Client: The target is a DUF2129 domain-containing protein from Mycoplasmatota, possibly just one domain of it, and the binder is an antibody Fv.

Target: MIQRKGIIVFYQSPKVIAEVERLGVHVTYKNENRNYLAGYVDATQFDKIKKLIETVKNVRKVEESLADMKDLDFED

Starting design: VH: QVQLVQSGAEVKKPGSSVKVSCKASGGSVNTRIASWVRQAPGQGLEWMGGIILIIGTANYAQKFQGRVTITADESTSTAYMELSSLRSEDTAVYYCAREVVLSKDEIDVVWGQGTTVTVSS VL: QSVLTQPPSVSEAPRQRVTISCSGSSSNNGSVLINWYQQLPGKAPKLLIYYDDDRASGVSDRFSGSKSGTSASLAISGLQSEDEADYYCAATNYSKNTKVFGGGTQLTVL

This is the structural model for those sequences.
């Protein structure tokens, strides 16, 4: 059984989106006005992928998302 | 400083396989992607595939899908590329390359010296 | 299938400026990152530019990259004889996690 874990990547440049996808994040949502993306990864690889994405230029921070990936909604 | 040393030149017959190694030394902890690129005589660069070292995920160019396997051994800091069902058109110099994070804002790509593979009957 | 088109050759006089173009086919998705590589005769390639316009470590500011739409350019100012080389653009297809090189451009400094 493949378990998924949600991941949120906050960035300083939209160039990060392509690189994050290349490095193993299945991107499902992008908010280019607020400079973040959300997606999922294989749960067994979450810590490795988070560490890897943190090495990407212009990545501000990486967090686990507990929200349903189909309905992300942020107030600000 | 990261250095990449590749295995030596090989002469192969059509239908056989070749496995080229690429060993990193001098700070390989900061490398994230190992890639394989070949160059036929008088021709341009051709990307074959790559592997994300920490997670072990490999991806290949469609042209080579089914014939190429890229692996890595973290205990020896060595990446490998194996190409099967060789043809004369596979005669080329095979390069390995690694993305290196030098600092927060500094990225480089380090290349091996190249490995000449000659496929002839 | 993405194809990156570069002129086969360009030439320019010393101390002048040259640009090398790199354009995608109609099948190019446009949301790709372009790298530029220099290959001196008999040598392995060297990264010059990544992420469209960021210079790699130790690369002179005489080299600059840009991208607009499906077209990317490498500019080299203050041309020197040591700049005679082959130059390649490369694009990453992030949806398939693959890469493609352009055909390469031979630069001659006359």
């Amino acid at each position: 059984m493949i378990q998924r874990k949600g991941i949120i990547v906050f960035y300083q440049s939209p160039k990060v989106i392509a690189e994050v996808e290349r490095l193993g994040v299945h991107v499902t949502y992008k908010n280019e006005n607020r400079n973040y993306l959300a997606g999922y990864v294989d749960a067994t690889q979450f810590d490795k992928i988070k560490k890897l994405i943190e090495t990407v230029k212009n990545v501000r921070k990486v967090e686990e998302s507990l929200a349903d990936m189909k309905d992300l909604d942020f107030e600000d | 400083q990261v250095q990449l040393v590749q295995s030596g030149a090989e002469v192969k017959k059509p239908g056989s396989s070749v496995k080229v190694s690429c060993k990193a030394s001098g700070g390989s902890v900061n490398t994230r992607i190992a890639s394989w690129v070949r160059q036929a005589p008088g021709q341009g660069l051709e990307w074959m595939g790559g592997i994300i070292l920490i997670i072990g995920t490999a991806n290949y160019a469609q042209k080579f899908q089914g014939r190429v396997t890229i692996t890595a051994d973290e205990s020896t800091s060595t990446a490998y590329m194996e190409l099967s069902s060789l043809r004369s058109e596979d005669t080329a110099v095979y390069y390995c390359a690694r993305e290196v994070v030098l600092s927060k804002d500094e990225i480089d790509v380090v290349w091996g010296q190249g490995t000449t593979v000659t496929v002839s009957s | 299938q993405s194809v990156l088109t570069q002129p086969p050759s360009v030439s320019e006089a010393p101390r002048q400026r040259v640009t090398i173009s790199c354009s995608g086919s109609s099948s190019n998705n446009g949301s790709v990152l372009i790298n530029w590589y220099q290959q001196l005769p008999g040598k392995a390639p060297k990264l010059l530019i990544y992420y469209d316009d960021d210079r790699a470590s130790g690369v002179s500011d005489r080299f600059s990259g840009s991208k607009s739409g499906t077209s990317a350019s490498l500019a080299i100012s203050g041309l020197q004889s040591e700049d005679e080389a082959d130059y390649y653009c490369a694009a990453t297809n992030y949806s398939k996690n693959t890469k493609v090189f352009g055909g390469g451009t031979q630069l001659t400094v006359l």

Where is the site?

Consultant: It covers the target's helical stretches K15 to L23 and Q45 to T55, plus the loop around K57. Numbering runs sequentially along each chain, without an antibody scheme; binder residues are marked heavy-chain or light-chain, and the rest are the target's. All structures and outcomes here are computed predictions, not assay results.

Client: The first step is heavy-chain T31S and I54P. The threonine has no lasting contact, and the isoleucine rests on L52. What happens to binding?

Consultant: Predicted binding improves, so both mutations enter the parent sequence, our best design so far. The serine stays free and the proline still meets L52. Proline may stiffen CDR-H2, though neither mutation is tested alone.

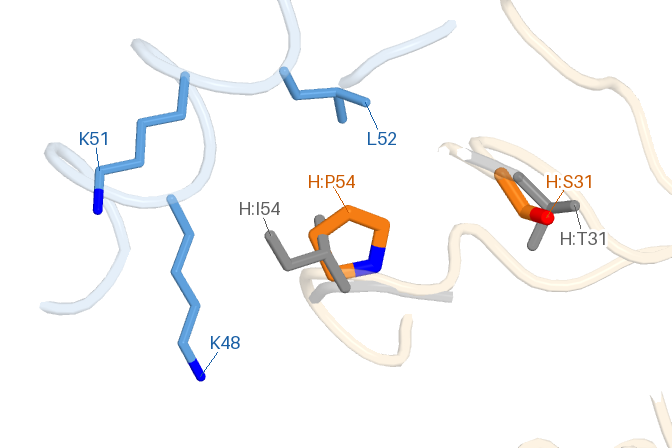
Heavy-chain I54P and T31S near K48, K51 and L52, with old side chains gray, new ones orange and target residues blue. Only one of the repeated predictions is pictured each time, with dashes for its possible hydrogen bonds; the text goes by what most predictions agree on, which may be fewer bonds.

Client: Next come heavy-chain I55F and D105Y with light-chain D53E. The isoleucine touches Q45 and hydrogen-bonds through backbone, the heavy-chain aspartate grazes K57, and the light-chain one forms a salt bridge with K15. How does this rank?

Consultant: Far below the parent sequence in predicted binding, with no reliable pose. The ring may crowd Q45, or the longer acid may misplace the salt bridge.

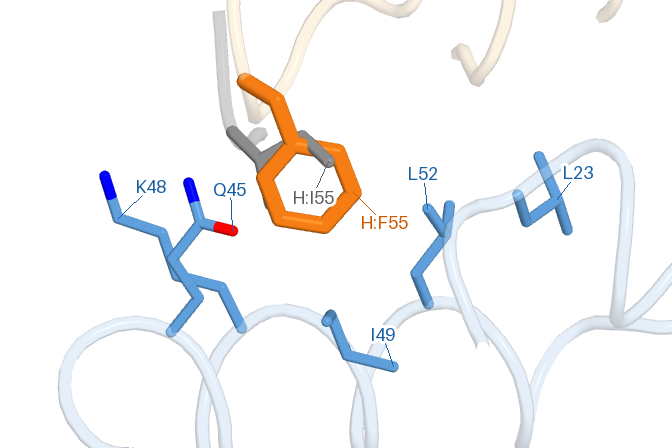
Heavy-chain I55F with Q45, K48 and I49.

Client: Heavy-chain K104 hydrogen-bonds to the V59 backbone. Light-chain Y94 lies against A18 and R22 and hydrogen-bonds to E19. Do heavy-chain K104L and light-chain Y94F do anything?

Consultant: Not really; the prediction is neutral and the parent sequence stands. The leucine loses contact and the phenylalanine keeps only A18, so those hydrogen bonds seem dispensable at this stage.

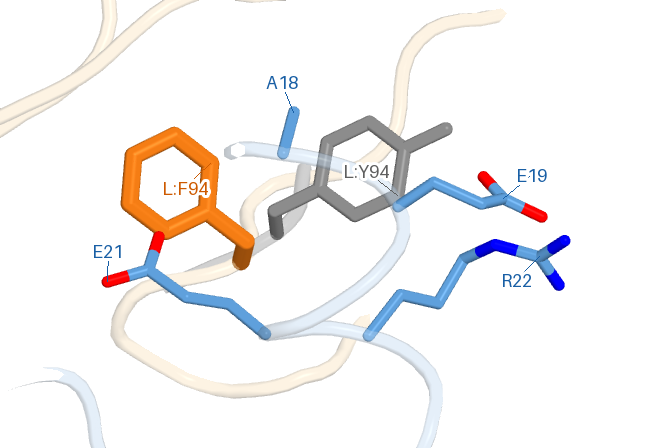
Light-chain Y94F with A18, E19, E21 and R22.

Client: What happens with heavy-chain I33Y and light-chain Y50D? The isoleucine brushes R22 and L23, and the framework tyrosine brushes K57.

Consultant: Binding probably stays level, so neither is kept. The new tyrosine leans on R22, while the aspartate finds no partner. Light-chain S31 gains a hydrogen bond to E21 and light-chain Y51 loses its packing against E19, so gains and losses may cancel.

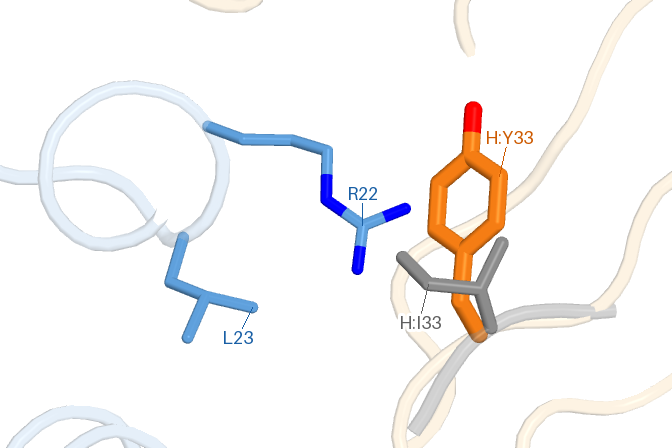
Heavy-chain I33Y beside R22 and L23.

Client: Where do heavy-chain P54L and I55W with light-chain D54G rank? The old residues touch L52, touch Q45 and pair with K57, respectively.

Consultant: Far below the parent sequence, and the model cannot place the antibody with confidence. Extra bulk in CDR-H2 and a deleted salt bridge are both plausible causes.

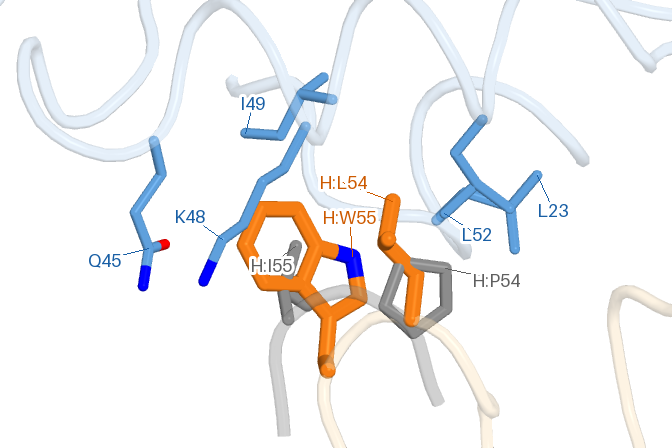
Heavy-chain I55W and P54L with Q45, I49 and L52.

Client: Heavy-chain R32 lies against L52, near the like charge of R22, and heavy-chain I52 touches L23. Does pairing R32Y with I52Q affect binding?

Consultant: Yes, it weakens predicted binding greatly, leaving no dependable pose. Glutamine may be too polar for L23, and tyrosine lacks arginine's flexible reach.

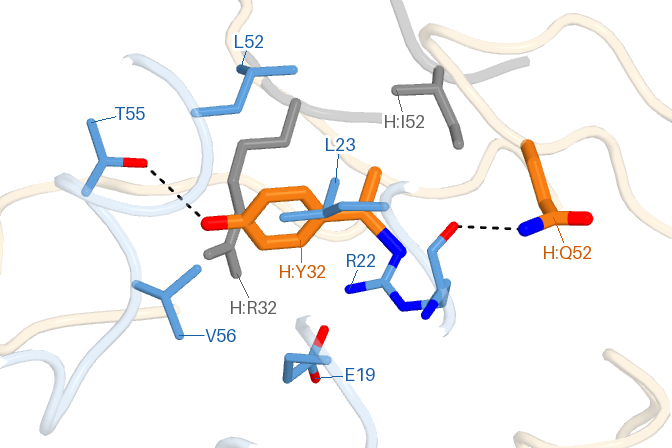
Heavy-chain R32Y and I52Q with R22, L23 and L52.

Client: Heavy-chain E99 pairs with R22, though close to E19, and light-chain D53 pairs with K15. What happens with heavy-chain E99N and light-chain D53Y?

Consultant: Binding probably deteriorates sharply, and the pose becomes uncertain. Losing the acids that face these positive residues likely outweighs any relief of repulsion from E19.

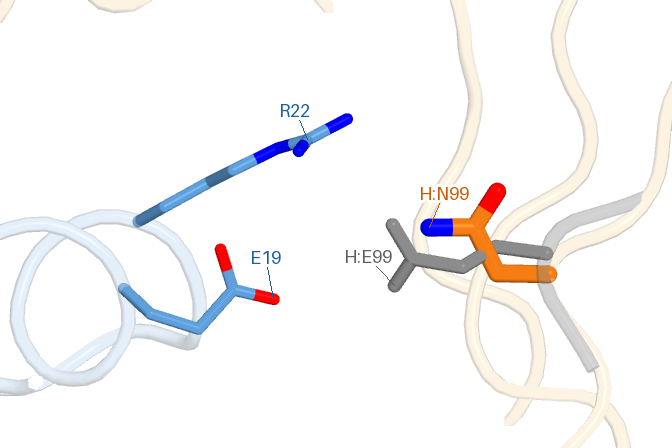
Heavy-chain E99N with E19 and R22.

Client: How about heavy-chain R32N with light-chain Y50W and Y94V? The arginine touches L52, the first tyrosine skims K57, and the second meets A18, E19 and R22.

Consultant: They rank below the parent sequence in predicted binding. The asparagine touches L52 and hydrogen-bonds to T55, the tryptophan lies against K57, and the valine meets A18 and E21. Those contacts don't explain the decline.

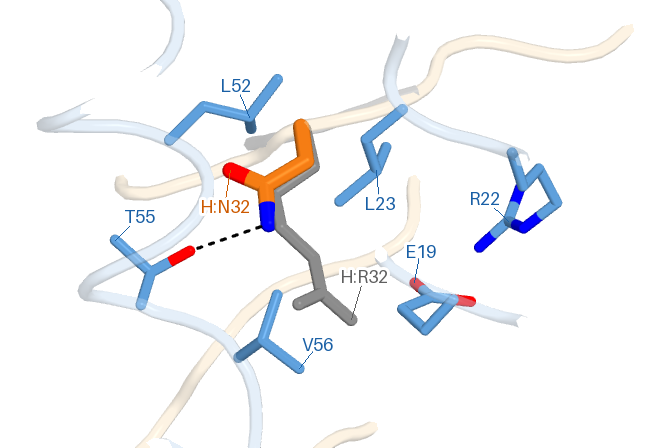
Heavy-chain R32N with R22, L52 and T55.

Client: Do heavy-chain I55D and light-chain Y50R matter? They replace the isoleucine against Q45 and the tyrosine skimming K57.

Consultant: Yes, predicted binding is much weaker, with no trustworthy pose. Aspartate puts charge near hydrophobic I49, and arginine may repel K57.

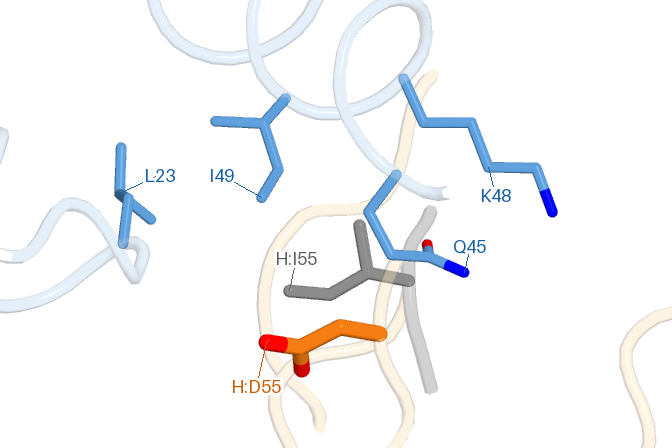
Heavy-chain I55D with L23, Q45 and I49.

Client: What happens with heavy-chain D105E and light-chain I34V? The aspartate grazes K57, and the isoleucine has no stable target contact.

Consultant: Binding probably improves, and both join the parent sequence. The glutamate still only grazes K57 and the valine stays clear, so the contacts leave the gain unexplained.

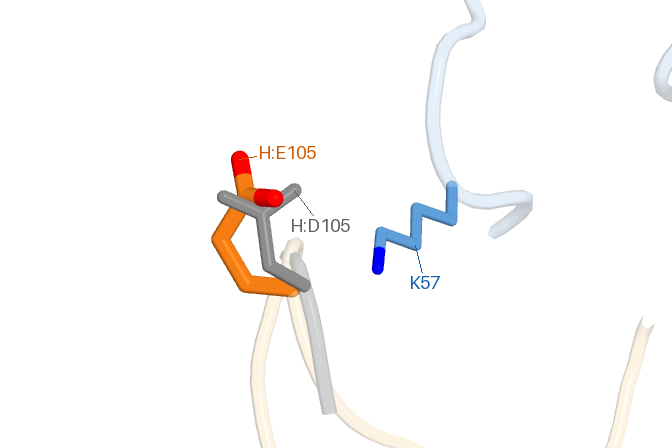
Heavy-chain D105E beside K57.

Client: How do light-chain D53R and D54W rank? These CDR-L2 aspartates pair with K15 and K57.

Consultant: Far below the parent sequence in predicted binding. The arginine finds no partner, the tryptophan lies against K57, and the pose shifts, costing light-chain L33 its contact with A18 and light-chain Y51 its backbone hydrogen bond to K15. The salt bridges probably help position the light chain.

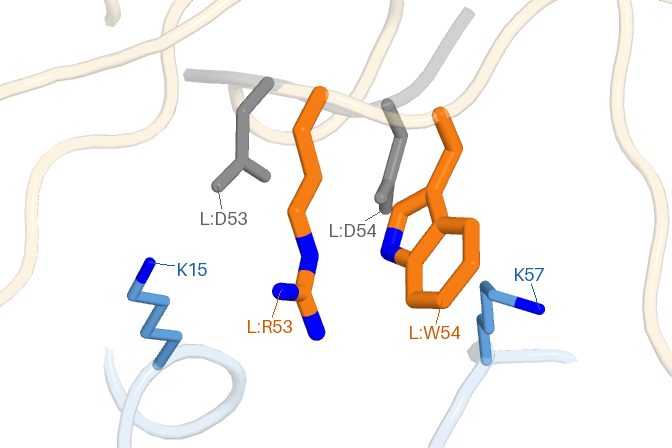
Light-chain D54W and D53R with K15 and K57.

Client: Heavy-chain I33 touches L23, heavy-chain P54 touches L52, and light-chain Y94 touches A18 and R22. Does combining I33F, P54R and Y94L at those positions do anything?

Consultant: Yes, it weakens predicted binding. The phenylalanine turns to R22, the arginine just reaches K48, the leucine keeps only A18, and heavy-chain I55 trades Q45 for L52. Disturbed CDR-H2 packing may be responsible.

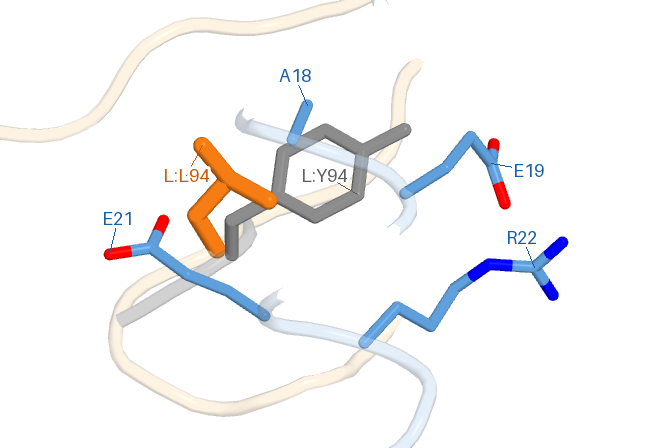
Light-chain Y94L with A18 and R22.

Client: What happens with light-chain Y94S alone, replacing that CDR-L3 ring against A18 and R22?

Consultant: Predicted binding improves, making this the parent sequence. The serine touches A18 and hydrogen-bonds to E21, while light-chain T92 gains contact with R22. A small residue may let the loop settle more comfortably against the helix.

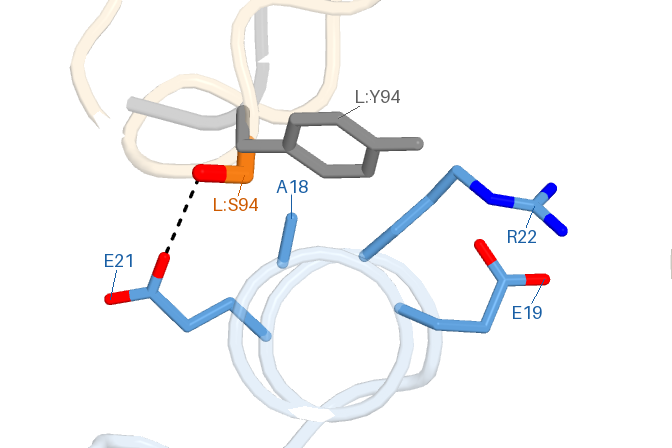
Light-chain Y94S with A18, E21 and R22.

Client: Where do heavy-chain P54F and I55L rank? The proline touches L52, and the isoleucine now meets Q45, K48 and I49.

Consultant: Below the parent sequence in predicted binding. The phenylalanine only skims K48 and L52, the leucine swaps Q45 and its hydrogen bond for L52, and heavy-chain R32 loses L23 and V56. Shape seems to matter here beyond hydrophobicity.

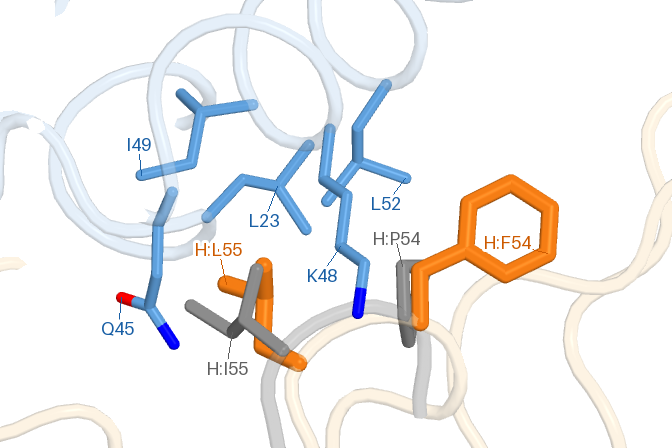
Heavy-chain I55L and P54F with Q45, K48, I49 and L52.

Client: Do light-chain T92S, N93D and S94G change anything? The threonine touches R22, the asparagine is free, and the serine contacts A18 and E21.

Consultant: Yes, they strengthen predicted binding and are carried forward. Yet none holds a target contact, and light-chain N97 lets go of R22, so contacts don't explain the gain. It does suggest that the serine's hydrogen bond is unnecessary.

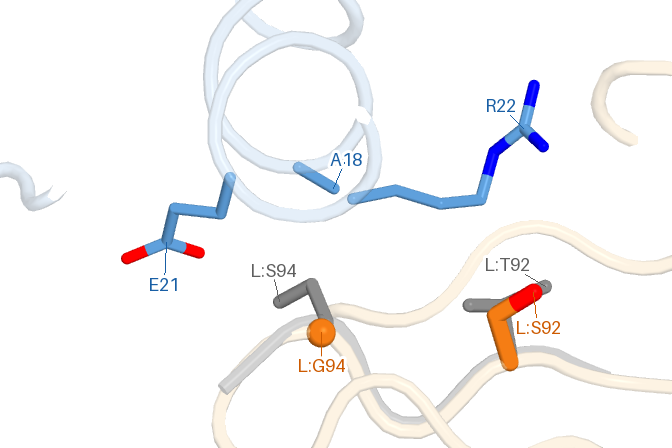
Light-chain S94G and T92S with A18, E21 and R22.

Client: What happens with heavy-chain K104Y and light-chain D53E and D54G? The lysine now hydrogen-bonds to the backbone of E54, V56 and V59, and the aspartates pair with K15 and K57.

Consultant: Binding probably deteriorates badly. All the replacements lose contact, and although light-chain D52 takes over K15, that apparently cannot compensate. Even glutamate, with its charge unchanged, misses the salt bridge here.

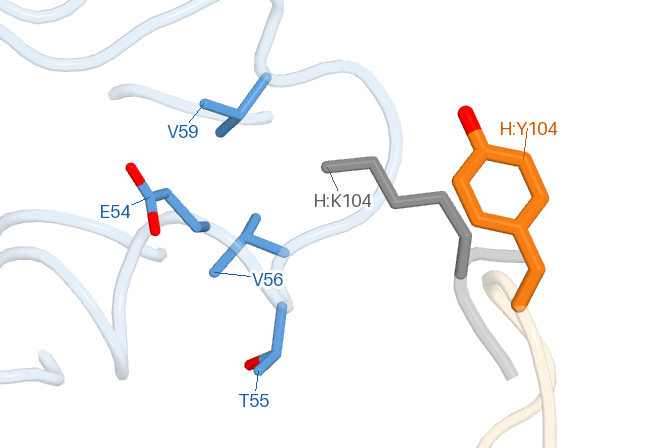
Heavy-chain K104Y with E54, V56 and V59.

Client: How do heavy-chain R32E and I33E rank? The arginine now pairs with E19, hydrogen-bonds to T55 and touches L23, L52 and V56; the isoleucine touches R22 and L23.

Consultant: Far below the parent sequence in predicted binding, without a credible pose. The acids likely clash with E19 and suit the hydrophobic surface poorly.

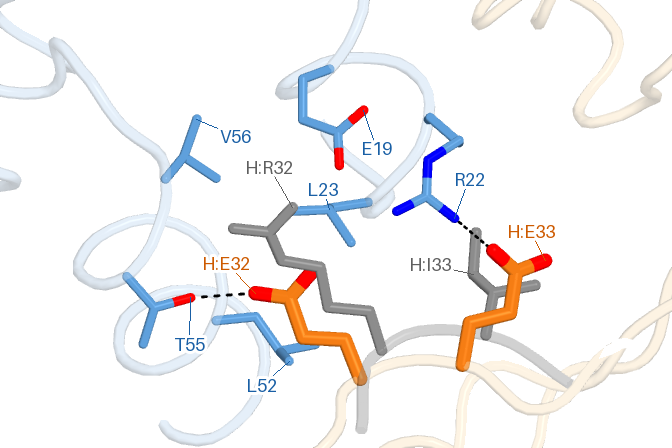
Heavy-chain R32E and I33E with E19, R22, L23 and T55.

Client: Which design is best overall?

Consultant: The one with heavy-chain T31S, I54P and D105E and light-chain I34V, T92S, N93D and Y94G. Its predicted binding is far better than the starting design's, with a confidently modelled interface.

Final design: VH: QVQLVQSGAEVKKPGSSVKVSCKASGGSVNSRIASWVRQAPGQGLEWMGGIILPIGTANYAQKFQGRVTITADESTSTAYMELSSLRSEDTAVYYCAREVVLSKEEIDVVWGQGTTVTVSS VL: QSVLTQPPSVSEAPRQRVTISCSGSSSNNGSVLVNWYQQLPGKAPKLLIYYDDDRASGVSDRFSGSKSGTSASLAISGLQSEDEADYYCAASDGSKNTKVFGGGTQLTVL

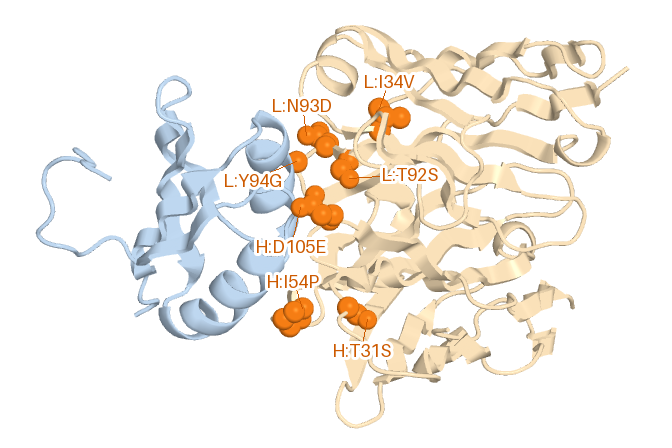
The final complex, with the target pale blue, the binder pale orange and side chains differing from the start as orange spheres.

Client: So what does this target want?

Consultant: The predictions favor matched charges around a hydrophobic patch. Light-chain D53 and D54 pair with K15 and K57, heavy-chain E99 with R22, and heavy-chain R32 with E19, its long side chain also covering L23, L52 and V56. Heavy-chain K104 bonds to the backbone around V56, though a variant with leucine there stays level.

For the patch of L23, I49 and L52, they favor isoleucines at heavy-chain 33, 52 and 55, with proline at 54. On the light chain, L33 and Y51 hold the helix around K15 to E19, and position 94 does best as serine or glycine.

They disfavor removing or reversing the paired charges, and putting bulky or charged residues at heavy-chain 54 and 55. Only light-chain Y94S is tested alone, so the other preferences are inferred from combinations.